Q: The target is a DUF4937 domain-containing protein from Lentzea: MLIKWVRCEVTDPAAFDRGQRGWGALAGLPGFLGQRGGWGEQGIAHVVAFWRSADDHAAFLAGPHDALAAAQRGTYGEIEVRLFEGDPALVASDLRCVTGEVVALEPSWTVPPAV

The starting binder is a nanobody: QVQLVESGGGLVQAGGSLRLSCAVSGRIFGLLVMGWFRQAPGKEREFVATIILFMKKTLYADSVKGRFTISRDTAKNMVFLQMNSLKIEDTALYYCAVSVTYSSRSVYRPSLYNYWGQGTQVTVSS

Modelled complex:
């Protein structure tokens, strides 16, 4: 299974939060296994997404990703994205094992897995 | 085991063209970045071009902008470098590289890239 970590150095927290609330469309996508996120230290935002396979994630990138991501462009300066293989069930709610810091979760950024 | 195999290098006269190909094979659980670097004798490996897959964005070194075009075949996990208007200064060993990591600060740096090919030689003669 695929874990995707997005780390943003946010320059406009209110606009970033507004855009991040719009990712609910993920819930219906093939292979989507959930997403959580929130704030780290010093204006850092973390988003961790879970996918069944690299192929399902690649289909998302080729399809609806750009429309969803457009709402947040310009709200952050630097961005890092990392993919790694892992079991979503082993990722604690504070996301520390992925991000390296405790994430203050934003419930409105949570997207549950598809049924 | 991930393998990257470059092809399409060779000898070409200045002003000519070459098309490099890179095939990515083996067990890879996802990619974010696919690109090309080059190394001339006695120099450090330098950035040439990259595709950032999740942004559908291409980046080029200033020295090749307008002459080189990077592209990919998603279905076959292949990346290409079309090199036009070649100059003697383009002579180098060309490496394909891919990464499961993207960083806006370091996409130009070899250290970002997880997997590398063996290289294909491009020699531009006068």
């Amino acid at each position: 299974m695929l874990i995707k970590w997005v780390r943003c150095e946010v320059t406009d927290p209110a606009a970033f939060d507004r855009g991040q609330r719009g990712w609910g469309a993920l819930a219906g996508l093939p292979g989507f296994l959930g997403q959580r996120g929130g704030w780290g230290e010093q204006g850092i935002a973390h988003v961790v997404a879970f996918w069944r396979s690299a192929d399902d994630h690649a289909a998302f990138l080729a399809g609806p990703h750009d429309a969803l991501a457009a709402a947040q462009r310009g709200t952050y300066g630097e961005i890092e994205v990392r993919l790694f293989e892992g079991d979503p069930a082993l990722v604690a709610s504070d996301l520390r094992c992925v991000t390296g810091e405790v994430v203050a979760l934003e419930p409105s950024w949570t997207v549950p897995p598809a049924v | 085991q991930v393998q990257l195999v470059e092809s399409g290098g060779g000898l070409v006269q200045a002003g000519g063209s070459l098309r490099l190909s890179c095939a990515v094979s083996g067990r890879i659980f996802g990619l974010l970045v696919m690109g090309w670097f080059r190394q001339a004798p006695g120099k450090e490996r330098e950035f040439v071009a990259t595709i950032i897959l999740f942004m559908k964005k291409t980046l080029y070194a200033d020295s090749v902008k307008g002459r080189f075009t990077i592209s990919r075949d998603t279905a076959k996990n292949m990346v290409f470098l079309q090199m036009n208007s070649l100059k003697i200064e383009d002579t180098a060993l060309y490496y394909c590289a891919v990464s499961v990591t993207y960083s806006s600060r370091s996409v130009y740096r070899p250290s970002l890239y997880n997997y590398w090919g063996q290289g294909t030689q491009v020699t531009v003669s006068s």

Where do they meet?

A: Structures and outcomes here are all computed, with nothing measured in a lab. Numbering is sequential along each chain, and residues are the binder's unless marked as the target's. CDR3 pairs with a target strand, making backbone hydrogen bonds to target I79, V81 and L83. CDR1 sits around target L83, while CDR2 reaches the helical target residues L61, H65 and D66.

Q: Would I28A+F29P in CDR1 be expected to raise or lower binding? I28 has no stable contact, and F29 rests against target L2, L83, F84 and E85.

A: Neither, most likely, so the starting design remains the current lead. P29 covers just target L83 and F84, and A28 grazes target A54. The aromatic ring appears dispensable.

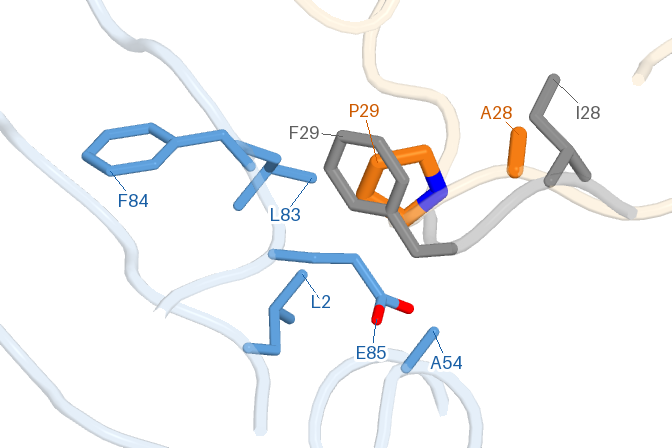
I28A+F29P near target A54, L83 and F84, with old side chains gray, new ones orange and target residues blue. Dashes in these pictures mark polar contacts in a single prediction; the text goes by what most predictions agree on, which may be fewer bonds.

Q: In CDR3, V100 pairs with the backbone of target L83, and N114 has no lasting contact. True or false: V100S+N114Q is predicted to favor binding.

A: True, and this becomes the current lead. S100 keeps the pairing and adds a hydrogen bond from its hydroxyl to the same target backbone, while Q114 stays unengaged. Serine's small size or extra bond may help, though neither mutation is isolated.

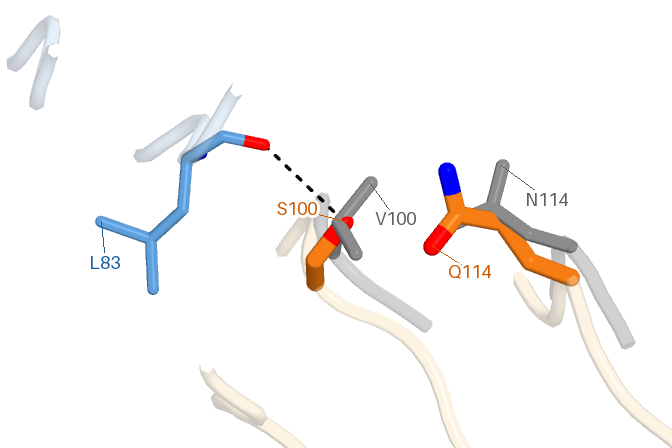
V100S+N114Q, shown with target L83.

Q: Does L31P+V33P+Q114N cost us any predicted binding? Of these residues, only L31 in CDR1 brushes the target, at L83.

A: Yes, much predicted binding is lost. P31 lightly touches target L61 and L83, and F54 loses a backbone hydrogen bond to target H65. Two prolines may distort CDR1, since each restricts the backbone and removes an amide hydrogen.

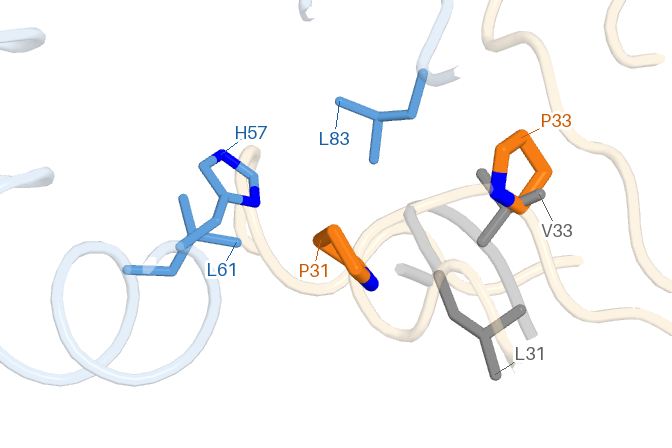
L31P+V33P with target H57, L61 and L83.

Q: In CDR3, T101 grazes target V81 and R82, and S103 grazes target I79 and E80. Would T101L+S103Y be expected to raise or lower binding?

A: Lower it sharply, most likely. Both new side chains lie against target R82, and Y103 also hydrogen-bonds to it and contacts target E80. These added contacts don't explain the loss.

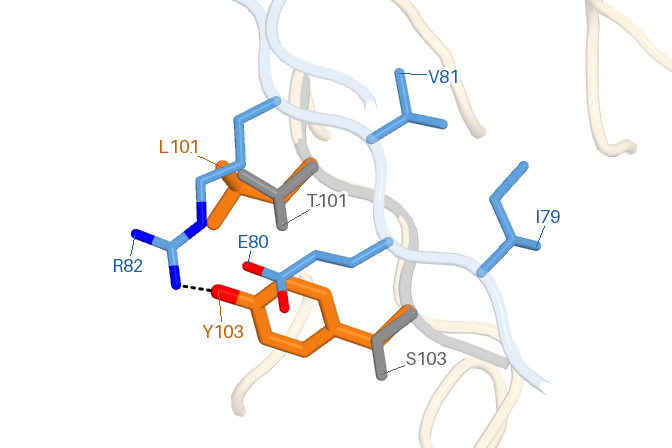
T101L+S103Y beside target I79, E80, V81 and R82.

Q: K56 in CDR2 forms a salt bridge with target D66, S100 bonds to target L83, and S104 in CDR3 hydrogen-bonds to target E78 and I79. True or false: K56Q+S100R+S104D is expected to favor binding.

A: False; predicted binding falls steeply, and the candidate has no reliable bound arrangement. Removing the salt bridge, crowding position 100 and placing a negative charge beside target E78 could each contribute.

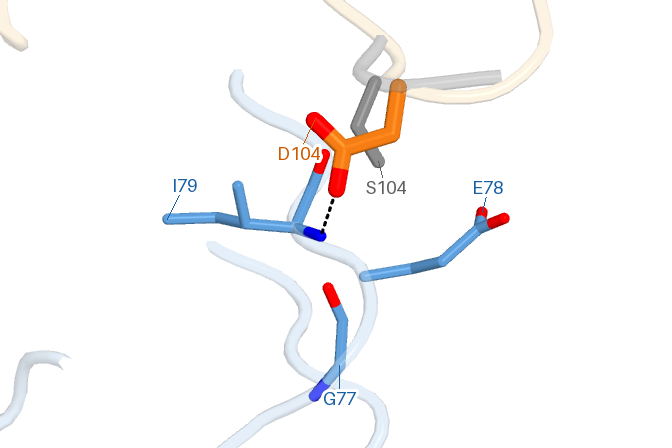
S104D with target G77, E78 and I79.

Q: Does I28A+F29P cost us anything on the current lead? Here I28 brushes target A54, and F29 lies against target F84 and E85.

A: No, it gains predicted binding, and both mutations are carried forward. A28 still brushes target A54, while P29 settles onto target L83 and F84. The same pair is neutral on the starting design, so context matters: perhaps proline fits better with S100 also engaging target L83.

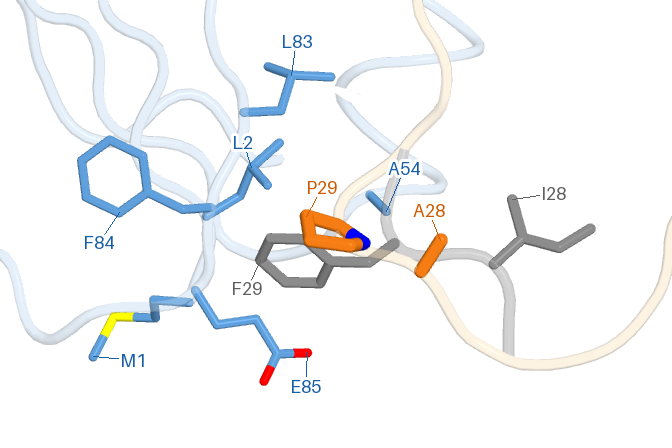
I28A+F29P among target L2, A54, L83, F84 and E85.

Q: Neither V33 in CDR1 nor M55 in CDR2 contacts the target consistently. Would V33T+M55E be expected to raise or lower binding?

A: It would likely leave predicted binding unchanged, so the current lead stays. T33 makes no stable contact, and E55 only skims target D66. Both positions seem to tolerate polar side chains.

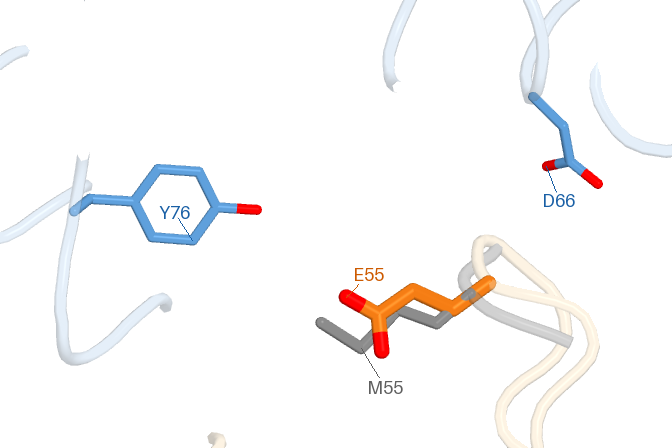
M55E with target D66 and Y76.

Q: L53 in CDR2 also lacks a stable contact. True or false: V33T+L53V+M55E is expected to favor binding.

A: True, by prediction, and all three enter the current lead. V53 grazes target L61, E55 grazes target I79, and F54 gains packing against target I79 while losing its backbone bond to target H65. Only L53V separates this candidate from the previous one, so it makes the difference in this setting, possibly by repositioning F54.

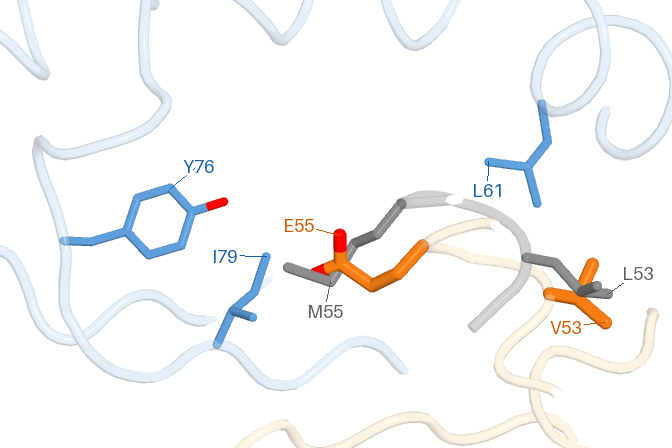
L53V+M55E with target L61, Y76 and I79.

Q: Does A28I+S100T cost us modelled binding? A28 skims target A54, and S100 pairs with and rests against target L83.

A: Yes, binding is predicted to drop. I28 still skims target A54, and T100 keeps the pairing and adds a hydroxyl bond. However, P29 slips off target L83 and F54 off target I79, suggesting that extra bulk shifts the neighboring loops.

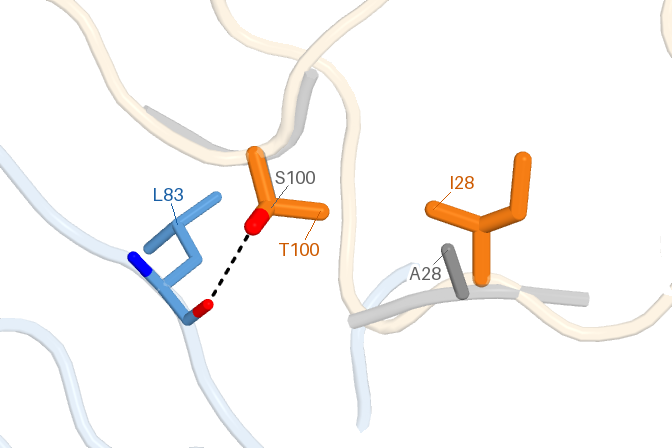
A28I+S100T, shown with target L83.

Q: F54 nestles among target L61, H65, I79 and V81, while S100 and S104 bond to the target strand. Would F54S+S100Y+S104I be predicted to raise or lower binding?

A: Lower it greatly, most likely. The backbone pairing survives, but S54 makes only glancing contacts, I104 lacks serine's hydroxyl bonds, and P29 leaves target L83 and F84. Uncovering the largely hydrophobic patch beneath F54 is one plausible cause among several.

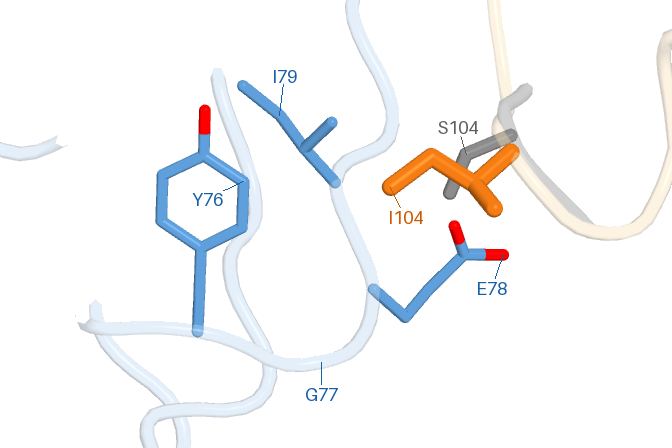
S104I with target Y76, G77, E78 and I79.

Q: G30 in CDR1 brushes target A54 and L83, and S104 hydrogen-bonds to target E78 and I79. True or false: G30I+S104N is predicted to favor binding.

A: False; it is expected to disfavor binding strongly. I30 presses against target L2, A54 and L83, while P29 loses its packing. N104 bonds to the backbone of target G77 and I79 but no longer to target E78. Either larger residue could be disturbing a close fit.

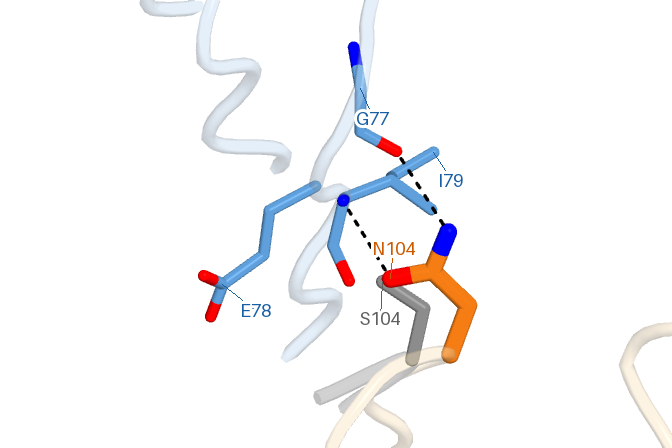
S104N beside target G77, E78 and I79.

Q: Is there a cost to S100Y+S103L? S100 sits against target L83, and S103 lightly touches target I79 and E80.

A: Yes, a large one in predicted binding. Y100 retains the contacts with target L83, and L103 lies against target E78 and E80. The contacts offer no clear explanation, though bulk at these positions again accompanies a loss.

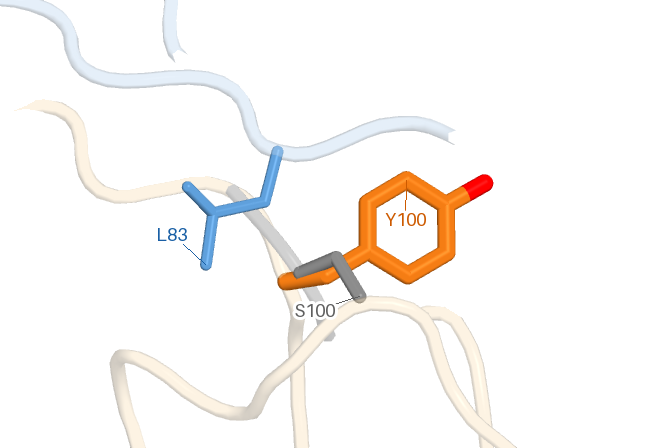
S100Y beside target L83.

Q: In CDR3, Y102 pairs with target V81, S104 bonds to target E78 and I79, and R105 forms a salt bridge with target E9. Which way would Y102N+S104A+R105F move predicted binding?

A: Far down, most likely, and no dependable complex emerges. Alanine has no hydroxyl and phenylalanine no charge, so this end of CDR3 may lose its polar anchors. The effect of Y102N can't be separated.

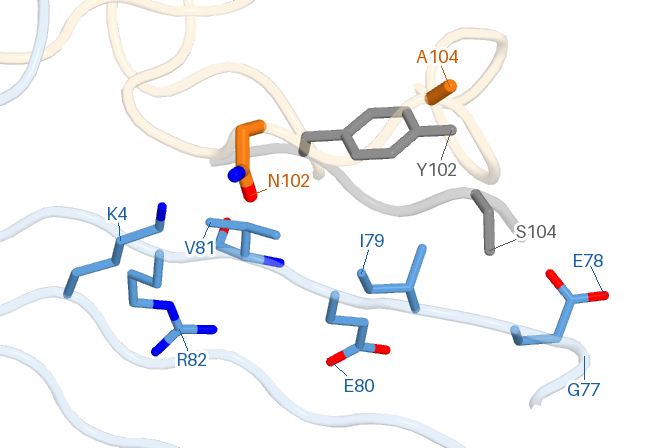
Y102N+S104A laid onto the current lead's pose, with target K4 and G77 through R82.

Q: P29 rests on target L83 and F84, and Q114 has no lasting contact. True or false: reverting them with P29F+Q114N is expected to favor binding.

A: False; modelled binding weakens. F29 contacts target L2 and E85 instead, and N114 stays unengaged. F54 also loses target I79, and K56 its hydrogen bond to the backbone of target L61. Proline may seat this binder better.

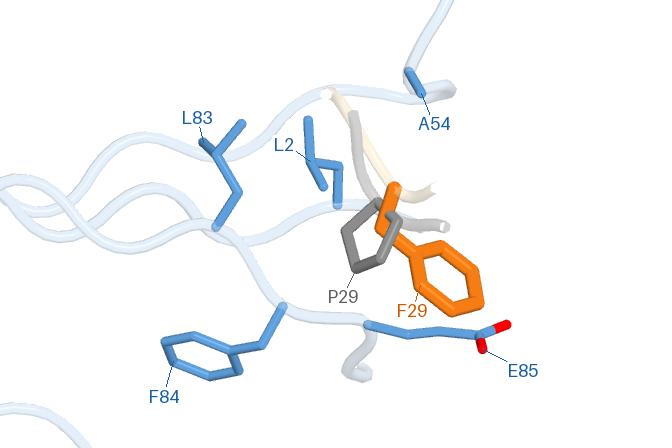
P29F with target L2, L83, F84 and E85.

Q: Does F54W+S104T cost us anything? F54 covers target L61, H65, I79 and V81, and S104 bonds to target E78 and I79.

A: No cost; predicted binding holds, and the current lead stays. W54 trades target I79 for target K4 while keeping the other contacts, and T104 preserves serine's hydrogen bonds. Retaining an aromatic ring and a hydroxyl probably explains the tolerance.

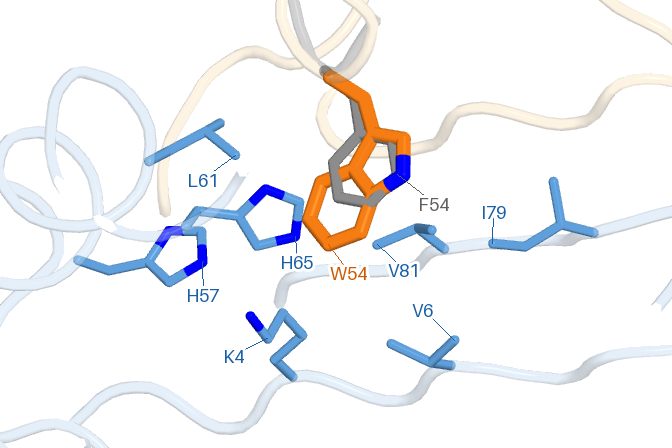
F54W among target K4, L61, H65, I79 and V81.

Q: With S100 on target L83 and S103 skimming target I79 and E80, would S100L+S103N be expected to raise or lower binding?

A: Lower it substantially, most likely. L100 keeps the backbone pairing and N103 hydrogen-bonds to target E80, but P29 loses target L83 and F54 loses target I79. Larger residues along the paired strand may unsettle packing elsewhere.

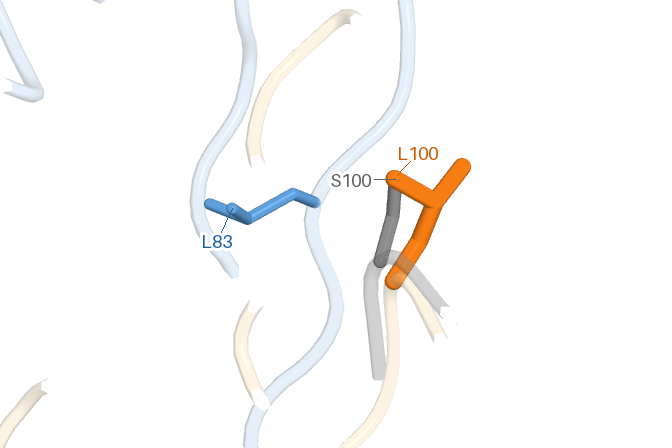
S100L beside target L83.

Q: P29 contacts target L83 and F84, K56 bonds to target L61 and D66, and T101 brushes target V81 and R82. True or false: P29F+K56R+T101S is predicted to favor binding.

A: False; computed binding declines. R56 keeps the salt bridge but moves its hydrogen bond to the backbone of target A62, and S101 touches what threonine does. F29 shifts to target F84 and E85, and F54 loses target I79. As with the other P29F candidate, losing proline is a plausible but unisolated cause.

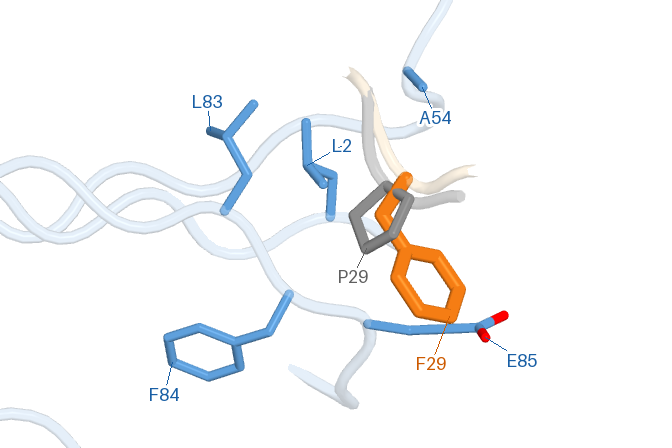
P29F near target L2, A54, L83, F84 and E85.

Q: Which design comes out best overall?

A: The one carrying I28A+F29P+V33T+L53V+M55E+V100S+N114Q. It is predicted to bind far better than the start, with a confidently modelled interface.

Its sequence is: QVQLVESGGGLVQAGGSLRLSCAVSGRAPGLLTMGWFRQAPGKEREFVATIIVFEKKTLYADSVKGRFTISRDTAKNMVFLQMNSLKIEDTALYYCAVSSTYSSRSVYRPSLYQYWGQGTQVTVSS

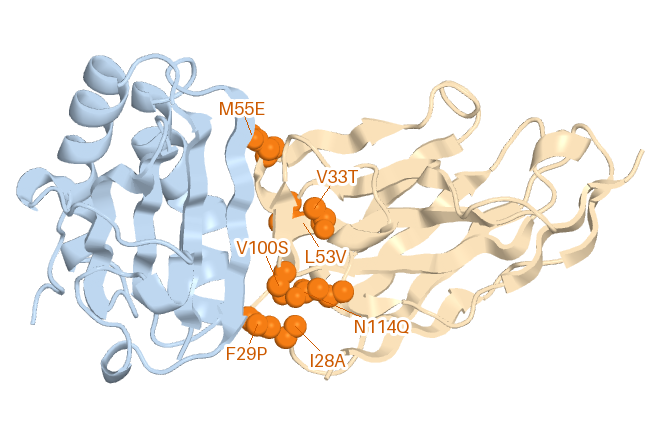
The whole final complex, with the target pale blue, the binder pale orange and side chains that differ from the start as orange spheres.

Q: What does this target want from a binder?

A: The predictions favor a CDR3 whose backbone at 100, 102 and 104 pairs with target L83, V81 and I79. Small serines suit 100 and 103, a serine or threonine hydroxyl at 104 reaches target E78 and I79, and positive charges at 56 and 105 meet target D66 and E9. Around that pairing, they favor an aromatic ring at 54 against target L61, H65 and V81, with valine at 53. L32 supplies hydrophobic contact with target V81 and L83, and A28 with P29 helps once V100S+N114Q is present.

The predictions disfavor bulk at 100 and 103, prolines at 31 and 33, and removing the ring at 54, the hydroxyl at 104 or either salt bridge. Those warnings come from combined mutations, so each position's share is uncertain.